# A two-helix minibinder at the tyrosine of HypA

A tyrosine, flanked on its helix by a methionine and an isoleucine, marked the binding site on HypA, a hydrogenase maturation factor from Oscillospiraceae. All structures and binding outcomes described here were computed, not measured.

Target sequence: MLCCFLFWAQGPVFFQKVSQTEKTEGSASAMHELPVVLDIIRTMEEETKKRGLKKITEIDLVIGELSSIVDESVQMYFEIAAEGTPCANAKLVFDHRPAMLQCTVCKRKFPHGKDFLCPYCGGDSVLVQGTGREFYIRSYDGGQG

Starting binder, 63 residues: QNSRSRLIRLLIKLITEPLRELAKMAAEEAASGSGPSEEEERERERIRRILAKLTAYLIKALQ

Co-folded model of the target and the binder:
């Protein structure tokens, strides 16, 4: 709830804003935007039915830096695939997130940078599993009739 | 000029994904011996529509 509040807990205007954090199947196979876009469309269709919305006006996406997802590709596929759906003409907002590393010596966690060296002690670090490859819908705005 | 060239390169890249996906689905159907479900057929039709639109955009951009 608070995360949705921080980004899209906007008050109602002409359309009721539905601020929520949702996780959609992220990267099935890294490097491919089409399955991702189809999943976005399916999820938004389900959400509009569940909540009685007539259309979606904005979709906020979280994309990990290691996902290999390219914004322009998502945008182009989405514009075509969304035609005739409740999310036609919805604005896509892309929030890119860094992969996180953990030092093997001092155990501190920090964002991935140029290399794998710990900025605190100079030790080697490893990728924090589960970071950098995420993809999900953080929130969306929609209108009810 | 640079915008047109960027668009053409993007469209060529984007066309490969629906083609690959349709070929994969066709191979899976042939291997299984059973026809696709209604859900699978809707998904194929959506992918075909994306491919057709991207192809039309590419042809227009090349003119």
């Amino acid at each position: 709830m608070l995360c949705c509040f921080l980004f899209w807990a906007q008050g109602p205007v002409f359309f009721q804003k539905v601020s929520q954090t949702e996780k959609t199947e992220g990267s099935a196979s890294a490097m491919h935007e089409l399955p991702v876009v189809l999943d976005i469309i399916r999820t938004m269709e389900e959400e509009t039915k569940k909540r009685g919305l007539k259309k979606i006006t904005e979709i906020d996406l979280v994309i990990g830096e290691l996902s290999s997802i390219v914004d322009e590709s998502v945008q182009m596929y989405f514009e075509i695939a969304a035609e005739g759906t409740p999310c036609a003409n919805a604005k896509l907002v892309f929030d890119h997130r860094p992969a996180m590393l953990q030092c093997t010596v001092c155990k501190r966690k920090f964002p991935h940078g140029k290399d794998f060296l710990c900025p605190y002690c100079g030790g080697d670090s490893v990728l924090v599993q589960g970071t950098g490859r995420e993809f999900y819908i953080r929130s969306y705005d929609g209108g009810q009739g | 000029q640079n915008s047109r060239s960027r668009l053409i390169r993007l469209l060529i890249k984007l066309i490969t994904e629906p083609l690959r996906e349709l070929a994969k689905m066709a191979a899976e159907e042939a291997a299984s011996g059973s026809g696709p479900s209604e859900e699978e057929e809707r998904e194929r039709e959506r992918i075909r529509r994306i491919l057709a639109k991207l192809t039309a955009y590419l042809i227009k951009a090349l003119q």

That tyrosine was the target's Y77, which formed a hydrophobic patch with M76, I80, A81, L34 and L38, bordered by glutamates. The binder covered it with L14, E17 and P18 from helix 1 and with I47, I50, L54 and Y57 from helix 2. Every substitution was made in the binder, and each mutant was built on and compared with the baseline, the best design up to that point.

## The acidic border

Our model suggested that R6H, K13Y and I47N together hindered recognition of the target. Binder R6 and K13 had formed salt bridges with the target's E72 and E33, whereas histidine and tyrosine made hydrogen bonds and packed against them. The polar N47 also gave up the isoleucine's contact with target L38. Weaker charge pairing and lost hydrophobic contact could each have contributed.

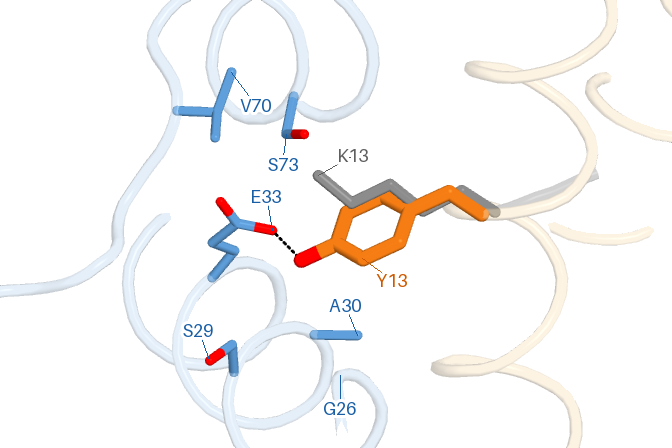
K13Y near the target's E33, V70 and S73, with the old side chain in gray, the new one in orange and target residues in blue. Dashes in these pictures mark polar contacts in a single prediction; the discussion ignores those that don't recur across predictions.

Per the model, R9E with R46M probably left recognition intact. Position 9 had no lasting contact with either side chain. M46 lost the arginine's salt bridge to target E45, but still lay against L38 and reached A81 as well, so added packing may have offset the missing charge pair. The baseline was kept.

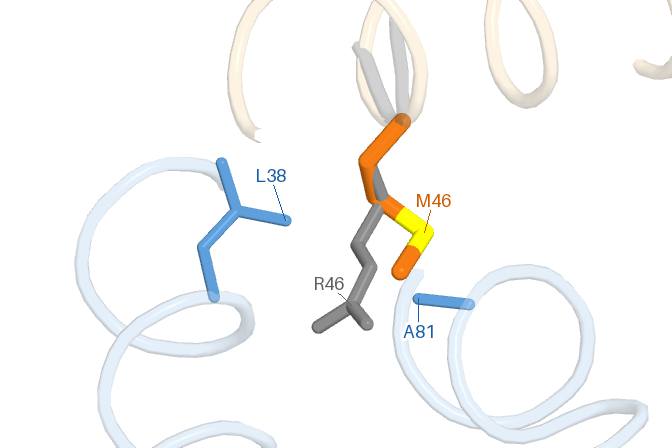
R46M beside the target's L38 and A81.

For K13R with Y57R, predicted binding was steady. R13 retained the hydrogen bond to target S73 but not the salt bridge to E33. R57 packed against target M76 and I80, as the tyrosine had, and added a salt bridge to E79. Arginine's long aliphatic stem and charged tip can serve both roles at the edge of a hydrophobic patch, but the pair brought no net gain and was not adopted.

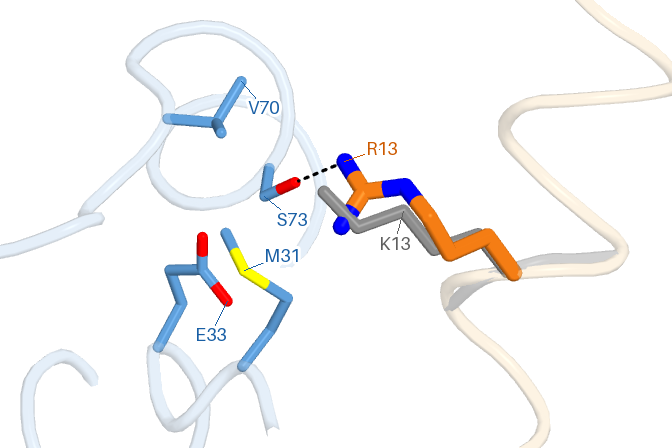
K13R near the target's E33, V70 and S73.

## Helix 1 along M76 and Y77

The model suggested that R6W, L14V and E17R severely hindered recognition. No reliable bound structure emerged, so only the earlier contacts could be read. Binder R6 had paired with target E72, L14 had rested on S73, M76 and Y77, and E17 had hydrogen-bonded to the backbone of E33 and L34. Valine is shorter than leucine and less suited to a helix, but any of the three changes might have been responsible.

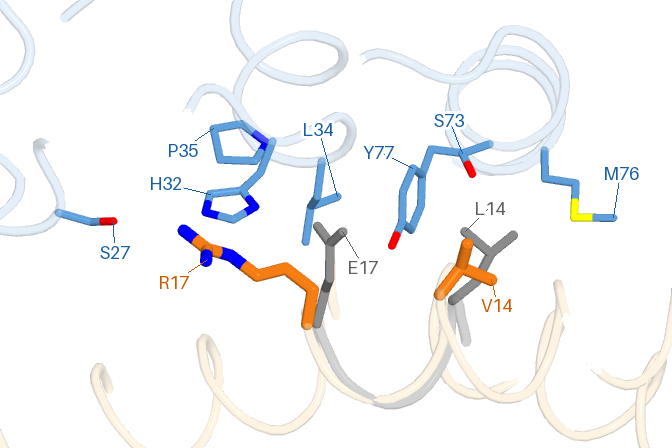
E17R and L14V with the target's H32, L34, S73, M76 and Y77.

Per the model, K13L with L14H impaired recognition. L13 lost both of the lysine's polar contacts. H14 still touched target M76 and Y77, reached F14 and hydrogen-bonded to S73, but the binder shifted, separating its R6 from E72 and its L54 from Y77. A polar ring may have sat less comfortably on the patch than leucine did.

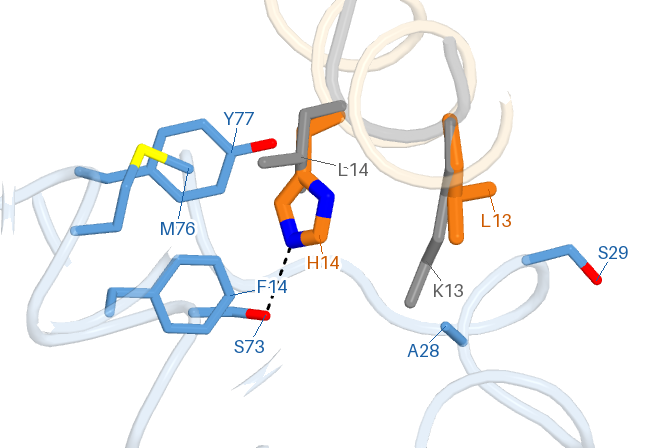
L14H and K13L with the target's F14, S73, M76 and Y77.

For R6L with L7F, computed binding was about the same, and the baseline stood. L6 abandoned the salt bridge to target E72, while F7 settled against M76, which the leucine had only grazed. Either the bridge mattered little or the new packing compensated for it.

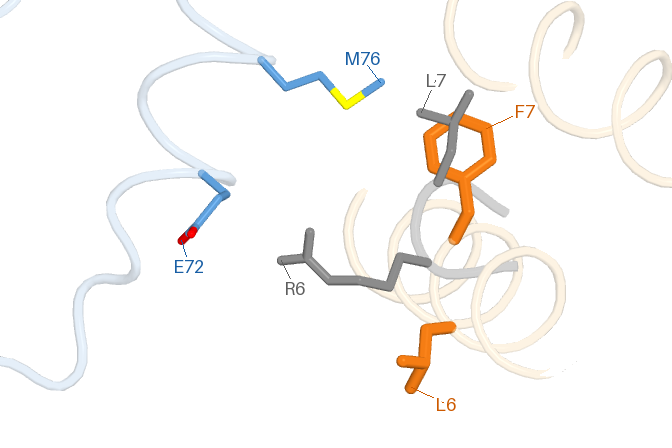
L7F and R6L beside the target's E72 and M76.

Our model suggested that L7H, L14Y and K53Y greatly weakened recognition. It could not place this mutant with confidence. Binder L7 had been marginal, but L14 had been central, and K53 had both packed against target I80 and paired with E83. Tyrosine may have been too bulky at position 14, and at position 53 it removed the charge needed for that pairing.

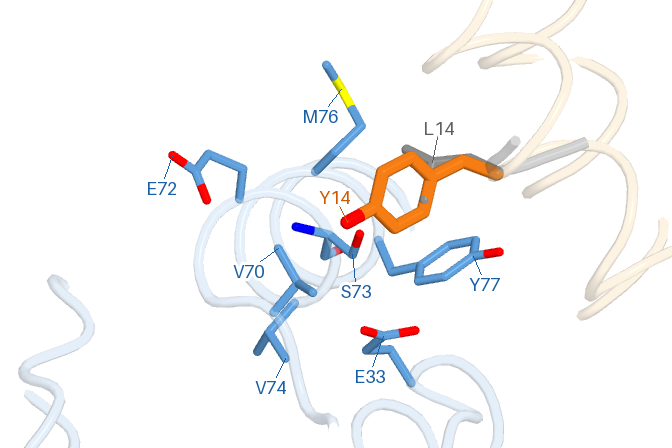
L14Y among the target's S73, M76 and Y77.

Per the model, E17R, E43H and I50T sharply impaired recognition. R17 formed a salt bridge with target E33 and a hydrogen bond to the backbone of S29, but lost the glutamate's bonds to the E33 and L34 backbone and its packing against H32, L34 and Y77. T50 touched only L34, where isoleucine had covered Y77, I80 and A81. The previously marginal position 43 gained a contact with target P35. The new charge pair apparently could not repay the loss of close fit.

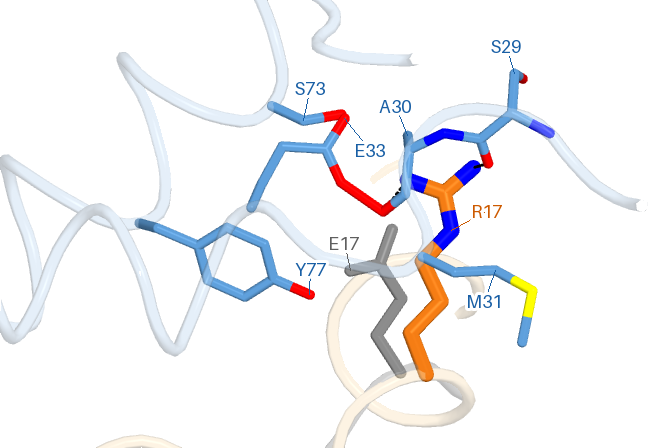
E17R near the target's S29, E33 and Y77.

For L7F with L14R, predicted binding was much lower. F7 made no lasting contact this time. R14 touched the same target residues as leucine and added a hydrogen bond to S73, yet binder R6, K13 and Y57 each lost an interaction. Since L7F had been tolerated in an earlier mutant, suspicion fell on the arginine, whose charge would be costly to bury against M76 and Y77.

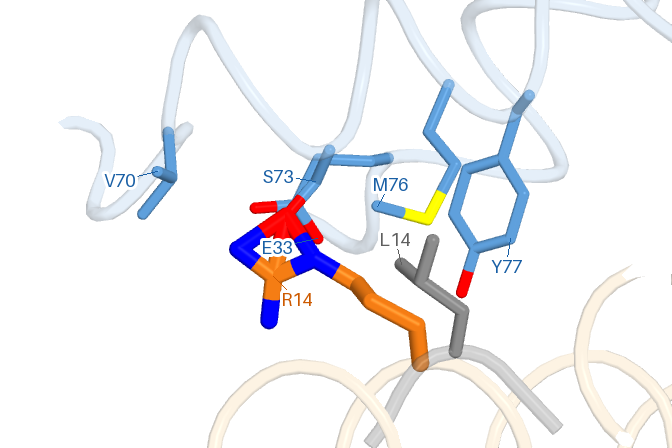
L14R against the target's S73, M76 and Y77.

The model suggested that L10F with P18W strongly hindered recognition. No dependable complex was obtained. Binder L10 had lightly brushed target E72, S73 and M76, while the compact P18 had fitted against L34 and Y77. Both replacements were larger, and one or both may have held the helix away from the surface.

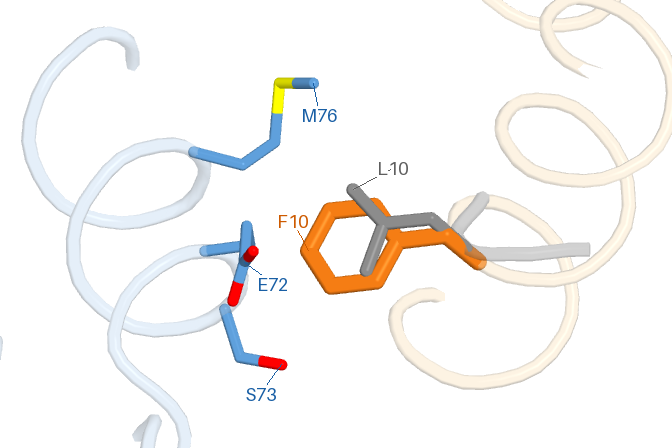
L10F beside the target's E72, S73 and M76.

## Helix 2 and the rim of the patch

Per the model, I50T, K53L and L54K badly impaired recognition. The binding mode became uncertain. Binder I50 and L54 had both covered target Y77 and I80, with K53 reaching outward to E83. The mutant inverted this arrangement, putting polar groups toward the hydrophobic patch and a leucine toward the glutamate, which plausibly explained the loss.

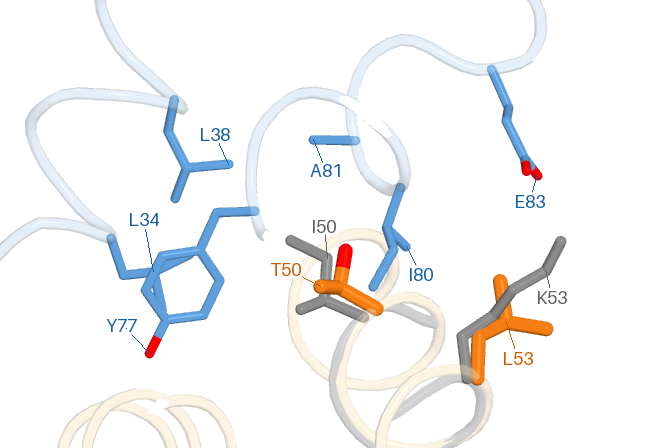
K53L and I50T with the target's Y77, I80, A81 and E83.

For R20L with E43D, expected binding was essentially unchanged. Binder R20 had scarcely reached target H32, and leucine made no lasting contact. D43 formed a salt bridge with target R42, which the glutamate had only skimmed, while several hydrogen bonds elsewhere came and went. An exposed charge pair competes with water and may have been worth little. Neither substitution was retained.

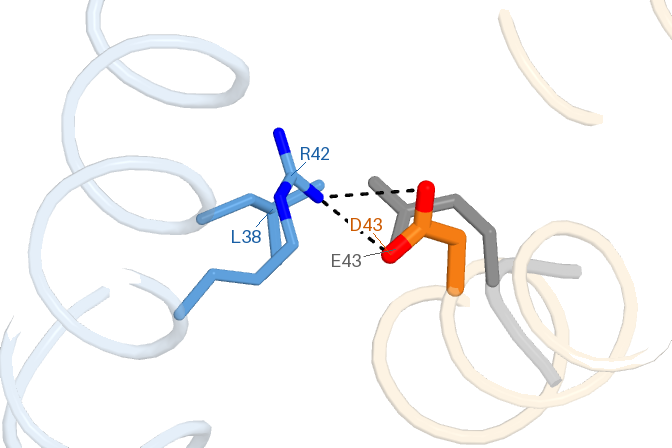
E43D near the target's L38 and R42.

Our model suggested that E17Q, R46H and Y57R enhanced recognition, and all three entered the baseline. Q17 preserved the glutamate's packing against target H32, L34 and Y77 and its bonds to the backbone of E33 and L34. It also replaced a close approach of two negative charges with a hydrogen bond to E33. H46 left target L38 and E45 to pack against A81 and hydrogen-bond to its backbone. R57 gave up target M76, stayed on I80 and again paired with E79.

Relief of repulsion without a change of shape was an attractive explanation, especially as Y57R had brought no gain alongside K13R. No mutant separated the three contributions, however.

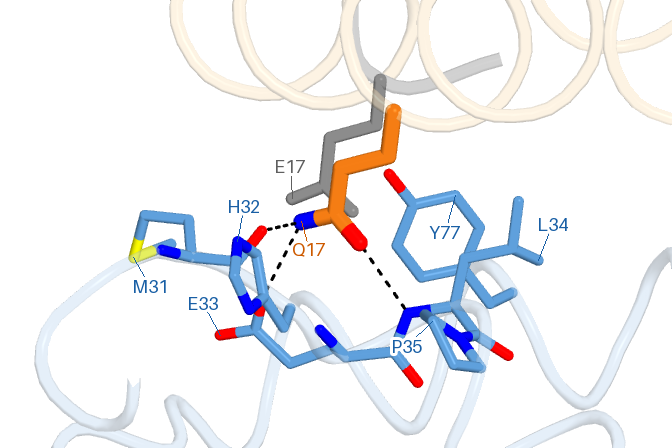
E17Q beside the target's H32, E33, L34 and Y77.

## The surface around I80

Per the model, L7I with L54H greatly impaired recognition. The resulting complex was too uncertain to interpret. Binder L7 had hardly met target M76, whereas L54 had been nestled among M76, Y77 and I80. A polar imidazole in that hydrophobic setting was the likelier cause.

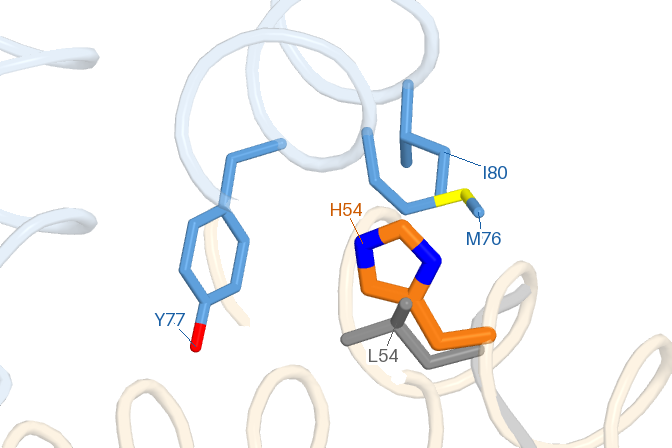
L54H among the target's M76, Y77 and I80.

For E39R with R49Y, predicted binding was higher, and both substitutions were carried forward. Neither original residue had held a lasting contact, and R39 made none either. Y49 packed against target I80 and E83 and hydrogen-bonded to E83, while binder K53 lost its contacts with that glutamate. A hydrophobic ring with a polar tip suited this boundary, so the tyrosine probably supplied the gain, although a longer-range effect of the charge reversal at position 39 could not be excluded.

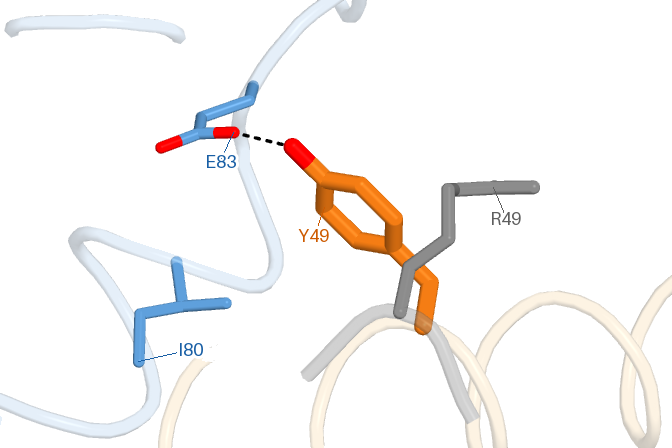
R49Y beside the target's I80 and E83.

The model suggested that K13H, R20G and L54K severely hindered recognition. No trustworthy bound structure remained. In this baseline, binder K13 and R20 made only glancing contacts, while L54 still rested on target M76, Y77 and I80. Placing a charge there was the most evident liability, though glycine could also have loosened helix 1.

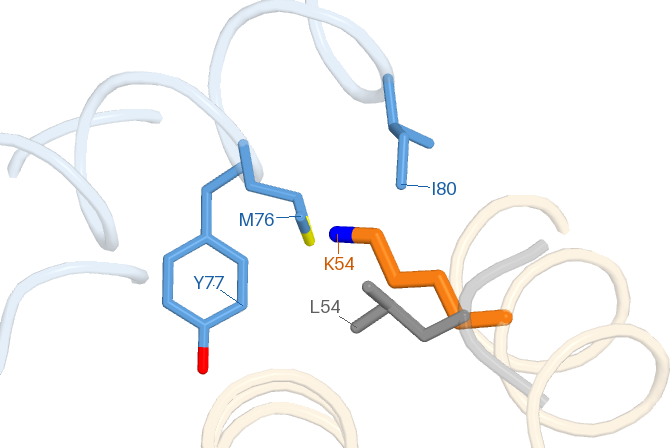
L54K among the target's M76, Y77 and I80.

Per the model, E43S, K53S and L54F strongly impaired recognition. Position 43 stayed out of contact, S53 still touched target I80, and F54 met the same three residues as leucine. Only the packing of binder L11 against target M76 disappeared. The larger ring may have disturbed the fit, but the contacts did not account for so large a loss.

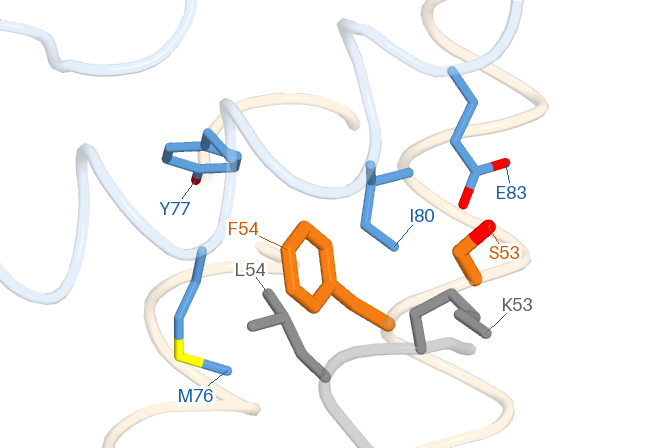
L54F and K53S with the target's M76, Y77, I80 and E83.

## What HypA asked of a binder

The best design carried E17Q, E39R, R46H, R49Y and Y57R. Its interface was modelled with confidence, and its predicted binding was far better than that of the starting binder.

Final sequence: QNSRSRLIRLLIKLITQPLRELAKMAAEEAASGSGPSEREEREREHIRYILAKLTARLIKALQ

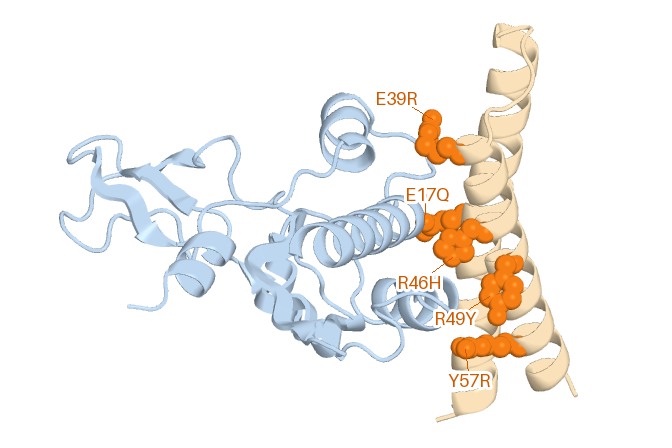
The final complex, with the target in pale blue, the binder in pale orange and the side chains that differ from the start as orange spheres.

The predictions favored an aliphatic center: binder L14 and L54 over the target's M76 and Y77, I50 against I80 and A81, I47 against L38, and the compact P18 beside L34. Binder L10 and L11 added packing on M76. Every mutant that replaced L14, P18, I47, I50 or L54 fared worse, although each also carried other substitutions.

Around that center, they favored side chains that combined packing with a polar bond. These were a neutral glutamine at binder position 17 beside target E33, histidine at 46 against A81, tyrosine at 49 across I80 and E83, and arginine at 57 reaching from I80 to E79. Binder positions 6, 7, 9, 20 and 43 appeared more tolerant, and the salt bridges to target E72 and E45 seemed replaceable.

The predictions argued against charged, polar or bulky aromatic residues in the center, against shortening its side chains, and against arginine at position 17. A new salt bridge was not enough in itself: predicted binding improved only when new rim contacts were added around an intact hydrophobic core.